Student: The target is a zinc finger CHCC-type domain-containing protein from Alphaproteobacteria, possibly just one domain of it: MLECTSLYQNNKGETLEKLPKITNDEGKKRIVISYKKFNCLGASPPHDHPHIYLDMGEKEDIICPYCGTNFEYKA

The starting nanobody, numbered sequentially like the target, is: QVQLVESGGRLVQTGGSLRLSCAASGDTRYISSTGWFRQAPGKEREFVAAIDHYYGRPYYADSVAGRFTISRDNAKNTVALQMNSLKPEDTAIYYCAAVSSYYGRPSEFYWGQGTQVTVSS

In silico complex, binder last:
């Protein structure tokens, strides 16, 4: 089992963070999240699509190319 | 750059079978998965199937699970989609897509030009 995890270490000595993994088992068109970097799975295994690292960058949303879920950022 | 060329799309009758093929060329070193999407007239492009290059794990959309089988020929850099028990709703342009993945960087998609599959009643 391989998991693509981005770990962050800040200068304050805090531990590294793993990127969140998000599923859309309910088939919603839009999911609101409080972060801009994450892995989309589409659905829970075994119904998932290939896990994909998405990064909104300077934008406030991103659409997963696999499942079409529109992820929107709200702090 | 990665180039993807699809082949095998044609007209088939309901209940029939069809095999699509996708050949990858160019800088394929970092491709982590290859698969298929489709787009019917008036609809959004949707995921069909993909295969992970590292473990060879297949992924299927619920609408095709049990009818379609994806496979990869590592020696030829080709991915095939065997489509059985075809239905009129499978009519679409089928696109090969590949995803490159680098440690620490967001994934990138590469797309083929598409091949038409038409399923008649």
């Amino acid at each position: 089992m391989l998991e693509c995890t981005s770990l962050y270490q800040n200068n304050k000595g805090e531990t590294l963070e793993k990127l969140p993994k998000i599923t859309n088992d309910e088939g919603k068109k839009r999911i609101v999240i409080s972060y801009k970097k994450f892995n989309c799975l589409g659905a829970s295994p075994p119904h998932d699509h290939p896990h994909i690292y998405l990064d909104m960058g300077e934008k406030e949303d991103i659409i997963c190319p696999y499942c079409g879920t529109n992820f929107e950022y709200k702090a | 750059q990665v180039q993807l060329v699809e082949s095998g799309g044609r007209l088939v009758q309901t209940g029939g079978s069809l095999r699509l093929s996708c050949a990858a060329s160019g800088d394929t070193r970092y491709i982590s998965s290859t698969g298929w999407f489709r787009q019917a007239p008036g609809k959004e492009r949707e995921f069909v199937a993909a295969i992970d290059h590292y473990y060879g794990r297949p992924y299927y959309a619920d609408s095709v699970a049990g009818r379609f089988t994806i496979s990869r020929d590592n020696a030829k850099n080709t991915v095939a989609l065997q489509m059985n028990s075809l239905k009129p709703e499978d009519t679409a342009i089928y696109y090969c897509a590949a995803v490159s993945s680098y440690y620490g960087r967001p994934s990138e998609f590469y797309w083929g030009q598409g091949t038409q599959v038409t399923v008649s009643s």

Tutor: All structures and binding effects here are model predictions, so experiments might show something different.

Student: What does A50T do? The nanobody's Ala50, in CDR2, rests against the target's Pro50.

Tutor: It is expected to reduce affinity sharply, and no reliable binding arrangement emerges. Threonine is branched and partly polar, so it probably crowds a spot where a methyl group fits against the proline ring. The starting design remains the incumbent, the best so far.

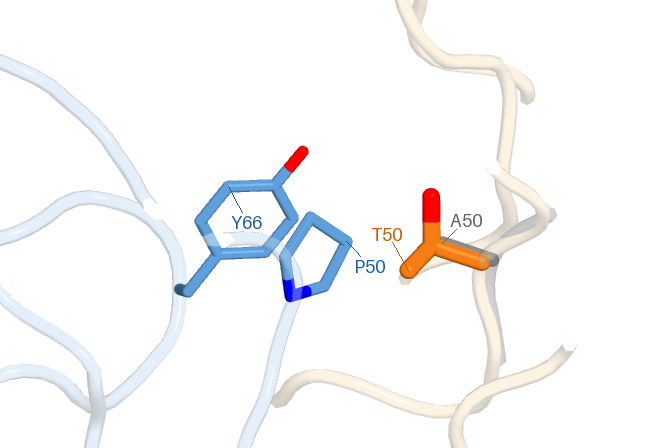
A50T near the target's Pro50 and Tyr66, with the old side chain gray, the new one orange and target residues blue, as in every close-up. These views use one predicted model apiece and draw its polar contacts as dashes; a bond that most other predictions lack is treated as absent in the text.

Student: And Y54R+Y59F, both in CDR2? Tyr54 touches the target's Leu2, while Tyr59 lies along its Asp48, His49 and Pro50.

Tutor: This design ranks lower, and its placement is too uncertain to read contacts from. Arginine may suit a leucine neighbor poorly, or Tyr59's hydroxyl may matter; the pair cannot separate these possibilities.

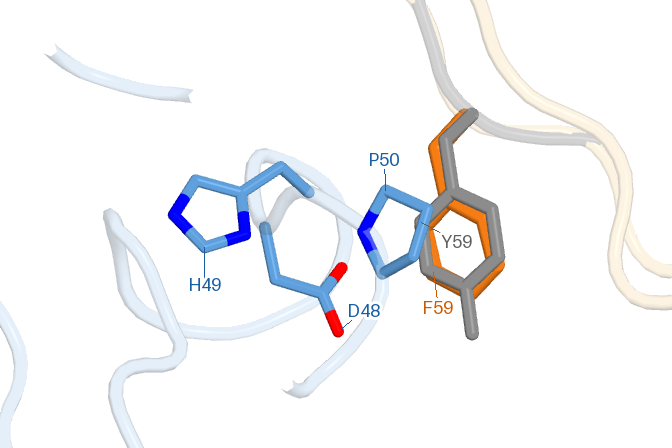
Y59F with the target's Asp48, His49 and Pro50.

Student: What about S32D? Ser32, in CDR1, has no lasting contact with the target.

Tutor: It comes out ahead in the prediction and becomes the incumbent. The nanobody settles differently, yet Asp32 has no lasting contact either, so direct contacts don't explain the gain.

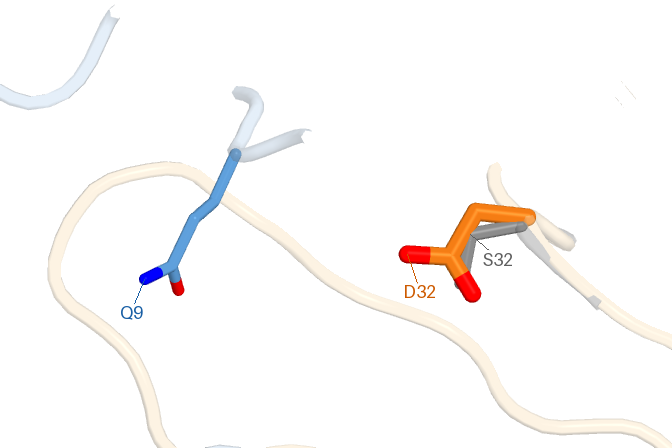
S32D near the target's Gln9.

Student: With Asp32 in place, how does S101T+F109M fare? In CDR3, Ser101 grazes the target's Tyr8, and Phe109 sits against its Ile52, Pro65 and Tyr66.

Tutor: The pair is predicted to destabilize the complex and is dropped. The nanobody moves, Thr101 finds no steady partner, and Met109 keeps Pro65 and Tyr66 but misses Ile52. Framework Phe47 also loses the target's His49. Looser packing may be the cost, though neither replacement can be blamed individually.

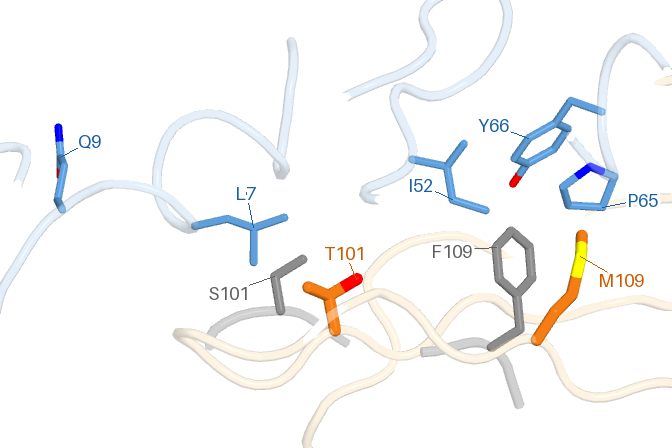
F109M and S101T with the target's Ile52, Pro65 and Tyr66.

Student: How about Y55D+G104F? Tyr55 in CDR2 has no regular partner, and Gly104 in CDR3 just brushes the target's Tyr53.

Tutor: That design comes out behind in the prediction. Phe104 reaches the target's Leu16, while Asp55 stays unengaged. An added hydrophobic contact would normally help, so the contacts leave this loss unexplained.

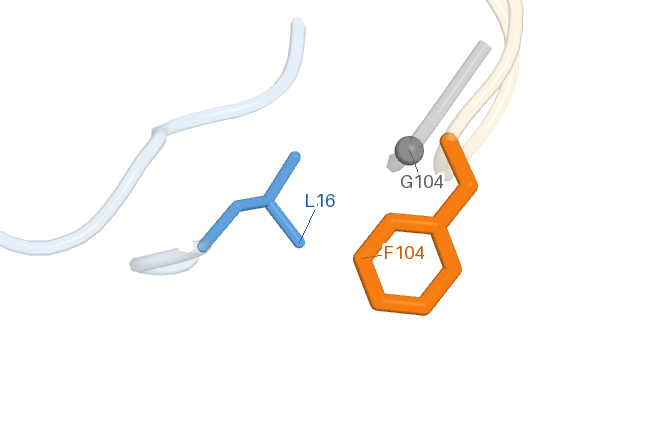
G104F beside the target's Leu16.

Student: What happens with V99N+F109M? Val99, in CDR3, only skims the target's Tyr66, and Phe109 meets Ile52, Pro65 and Tyr66.

Tutor: Together they are expected to enhance affinity, and both are carried forward. Asn99 lies against the target's Ile52, Met109 retains all of phenylalanine's partners, and the nanobody's Ser33 gains contact with the target's Pro50. Since Met109 also appeared in a losing design, Asn99 may be the useful change, or flexible methionine may fit better beside it.

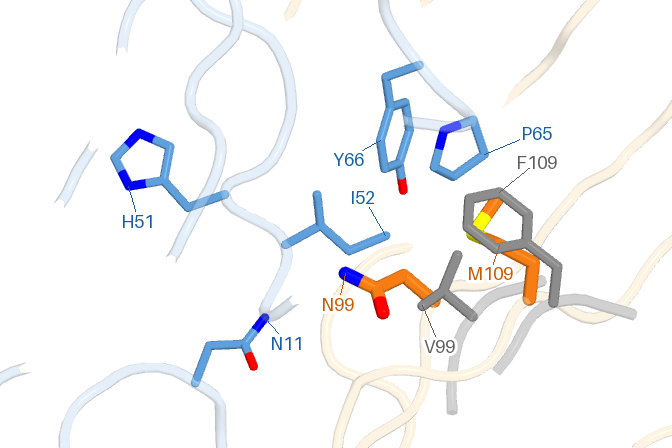
F109M and V99N with the target's His51, Ile52, Pro65 and Tyr66.

Student: Now take Y30G+S33R, in CDR1. Tyr30 makes no consistent contact; Ser33 touches the target's Pro50 and hydrogen-bonds to its Tyr66.

Tutor: It ranks below the incumbent. Gly30 is also unengaged, and Arg33 keeps Pro50 but trades the Tyr66 bond for one to the target's His51 backbone. As the nanobody repositions, its Ser107 loses backbone pairing with Tyr53, its Pro106 leaves Asp55, and its Asp32 leaves Asn11, a contact present in the incumbent. The long arginine may push the partners out of register, though glycine could also loosen CDR1.

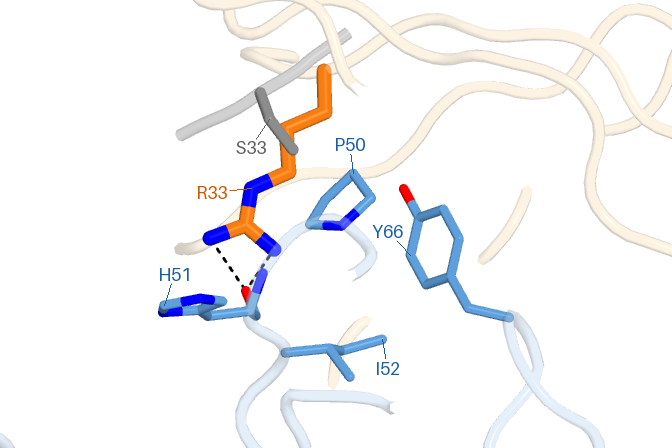
S33R with the target's Pro50, His51, Ile52 and Tyr66.

Student: And Y30F+Y59T? Tyr30 is still without a partner, and Tyr59 covers the target's Asp48, His49 and Pro50.

Tutor: This is predicted to destabilize the complex severely, leaving no trustworthy placement. I suspect Thr59, which is too short to cover that loop as an aromatic ring does, although it isn't changed alone.

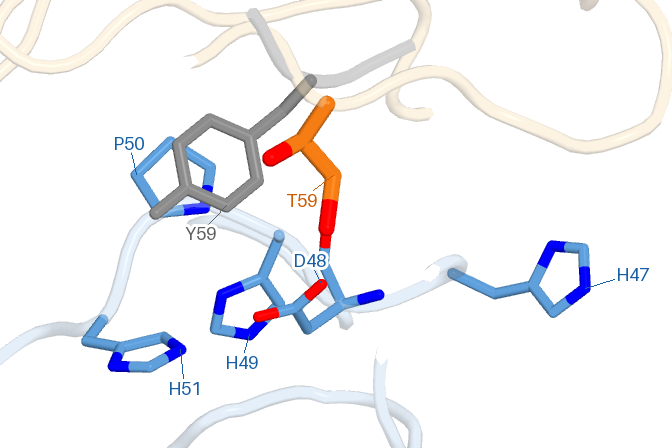
Y59T beside the target's loop from His47 to His51.

Student: What of S101G+S107N, in CDR3? Ser101 now hydrogen-bonds to the target's Asn11. Ser107 touches Ile52 and bonds to Tyr53's backbone through both its own backbone and its side chain.

Tutor: The design ranks about level, so the incumbent stays. Gly101 gives up Asn11, while Asn107 reproduces the serine's interactions. That suggests the Asn11 bond is dispensable and that another small polar residue can serve at 107.

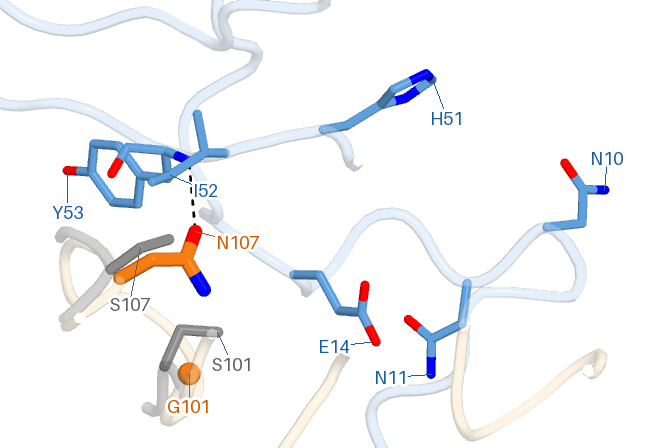
S107N and S101G with the target's Asn11, Ile52 and Tyr53.

Student: Then G104V+S107L? Gly104 is at the fringe of the target's Tyr53, and Ser107 has its Ile52 contact and its bonds to Tyr53.

Tutor: Predicted affinity is essentially unchanged, and neither is kept. The interface rearranges, however. Leu107 forfeits the bonds and nestles against the target's Ile52, Leu54 and Pro65, while Val104 meets its Asn10 and Lys12. The nanobody's Ser101 gains Tyr53, and its Tyr102 gains Asn10 and a backbone bond with Asn11. Meanwhile its Pro106 loses Tyr53 and Asp55, and its Asp32 loses Asn11. Gains and losses seem to cancel.

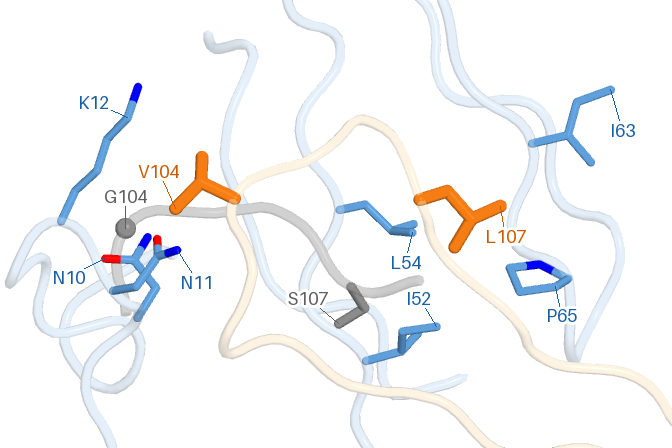
S107L and G104V with the target's Asn10, Lys12, Ile52, Leu54 and Pro65.

Student: What does Y59K do alone, given that Tyr59 spans the target's Asp48, His49 and Pro50?

Tutor: It is expected to reduce affinity. Lys59 forms a salt bridge with Asp48 but abandons His49 and Pro50. The nanobody shifts, its Arg57 loses its own bridge to Asp48, and its Asp32 parts from Asn11. Apparently lysine merely takes over an existing charge pairing while sacrificing the ring's broad surface.

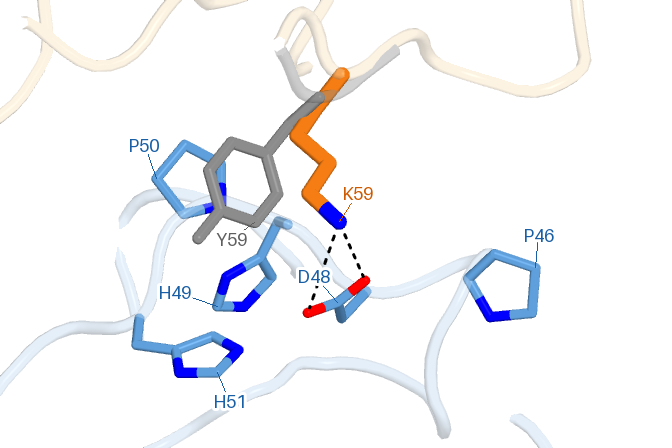
Y59K with the target's Asp48, His49 and Pro50.

Student: And D32E? In the incumbent, Asp32 touches the target's Asn11 and hydrogen-bonds to its backbone.

Tutor: It comes out roughly even in the prediction, and Asp32 stays. Glu32 still touches Asn11 but lacks the bond. Perhaps the negative charge matters more than the exact geometry.

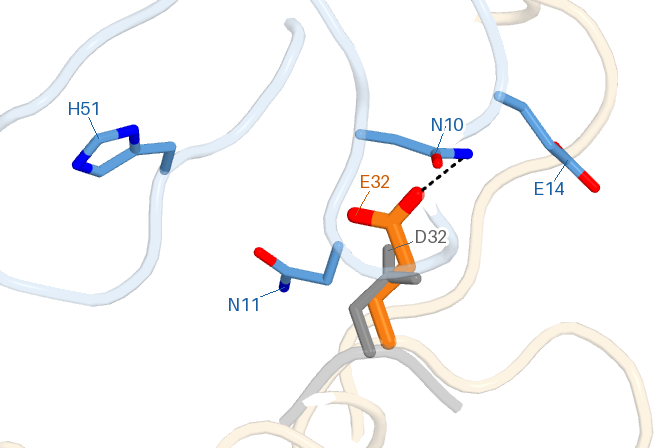
D32E near the target's Asn10, Asn11 and Glu14.

Student: How does Y59I+P106R do? Tyr59 lines the target's Asp48, His49 and Pro50, and Pro106 in CDR3 leans on its Tyr53 and Asp55.

Tutor: It ranks far lower, with no dependable arrangement of the complex. Isoleucine lacks tyrosine's flat ring, and arginine removes proline's backbone constraint, so either could be responsible. Still, every design so far that replaces Tyr59 falls behind.

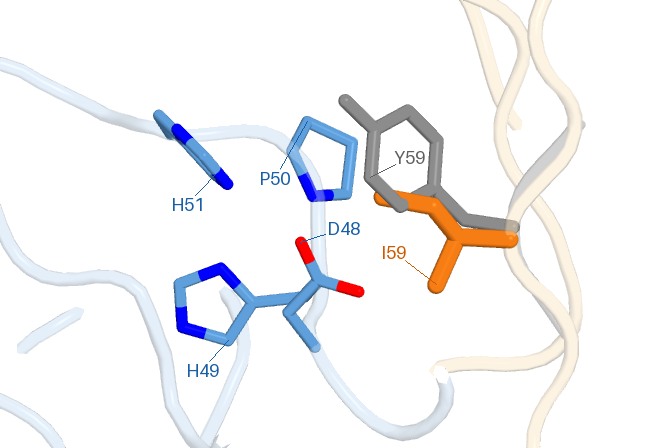
Y59I with the target's Asp48, His49, Pro50 and His51.

Student: What about Y30R+Y103W? Tyr30 holds no steady contact, and Tyr103 in CDR3 rests on the target's Leu16.

Tutor: Predicted stability hardly changes, so the incumbent stands. Arg30 makes a hydrogen bond to the target's Asn11 through its own backbone, and Trp103 keeps Leu16. The larger ring finds no new partner, which may be why it adds nothing evident.

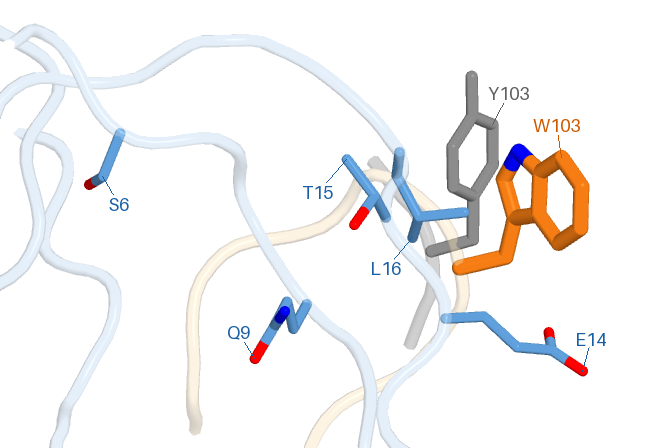
Y103W with the target's Glu14, Thr15 and Leu16.

Student: And D32H, replacing the aspartate that touches and bonds to the target's Asn11?

Tutor: It falls far behind in the prediction, and the nanobody has no convincing placement. Aspartate beats serine here and glutamate matches aspartate, so I infer that an acidic side chain is preferred and a bulky, mostly neutral ring fits badly.

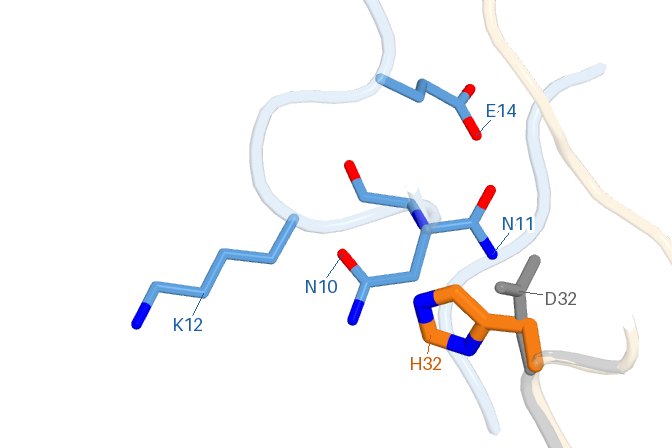
D32H near the target's Asn10, Asn11, Lys12 and Glu14.

Student: What follows from S101D+Y102F? Ser101 bonds to the target's Asn11, while its CDR3 neighbor Tyr102 has no stable contact.

Tutor: The design ranks about the same and isn't adopted. Neither new residue engages the target consistently, and the nanobody moves enough for its Asp32 to lose Asn11. Again, contacts with Asn11 look expendable.

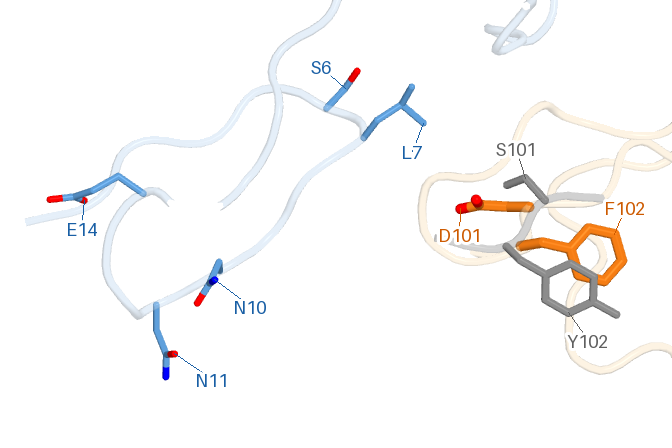
S101D and Y102F with the target's Asn10, Asn11 and Glu14.

Student: How about S101T+G104F? Ser101 has that bond to the target's Asn11, and Gly104 makes only glancing contact with its Tyr53.

Tutor: This pair is predicted to stabilize the complex and becomes the incumbent. The nanobody resettles: Thr101 bonds through its backbone to the target's Lys12, Phe104 lies against Thr15, and Asp32 lets go of Asn11. The pair may anchor CDR3 better along this helical stretch. Both replacements appeared in losing designs, with other partners and before Asn99 was present, so their value seems to depend on context.

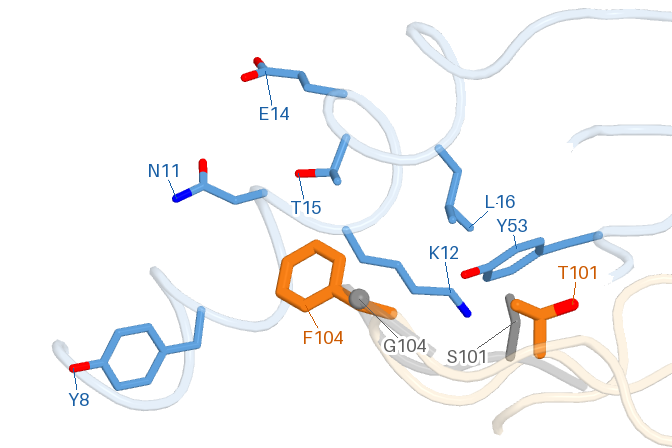
G104F and S101T with the target's Asn11, Lys12, Thr15 and Tyr53.

Student: Which design is best overall?

Tutor: That one, carrying S32D+V99N+S101T+G104F+F109M. It ranks far higher than the start, although its predicted interface is only moderately confident. Its sequence is: QVQLVESGGRLVQTGGSLRLSCAASGDTRYIDSTGWFRQAPGKEREFVAAIDHYYGRPYYADSVAGRFTISRDNAKNTVALQMNSLKPEDTAIYYCAANSTYYFRPSEMYWGQGTQVTVSS

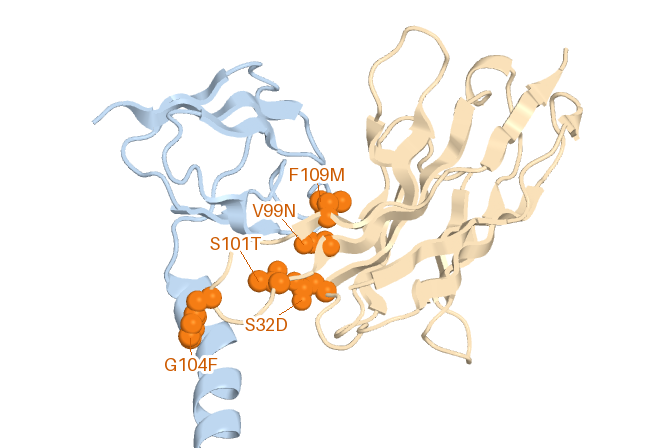
The whole final complex, with the target pale blue, the nanobody pale orange and the side chains that differ from the start as orange spheres.

Student: So what does this target want from a binder?

Tutor: The predictions favor close coverage of the target's Asp48, His49 and Pro50. The nanobody supplies tyrosine at 59, tiny alanine at 50, aromatic Phe47, and positively charged Arg57 to pair with Asp48. Beside that, the target's Ile52, Pro65 and Tyr66 form a patch suited to hydrophobic side chains, here Met109 and framework Phe37, with small Ser33 bonding to Tyr66.

Along the target's strand, the favored design has Asn99 bonding to the His51 backbone, Ser107 pairing with Tyr53, and Pro106 against Tyr53 and Asp55. Asparagine or leucine also appears tolerable at 107. Thr101 and Phe104 are favored as a pair near the target's Lys12 and Thr15, and position 32 prefers an acidic residue, for reasons the contacts don't settle.

The predictions argue against threonine at 50, histidine at 32 and replacing Tyr59, even to form a salt bridge. Less firmly, they also disfavor a long side chain at 33.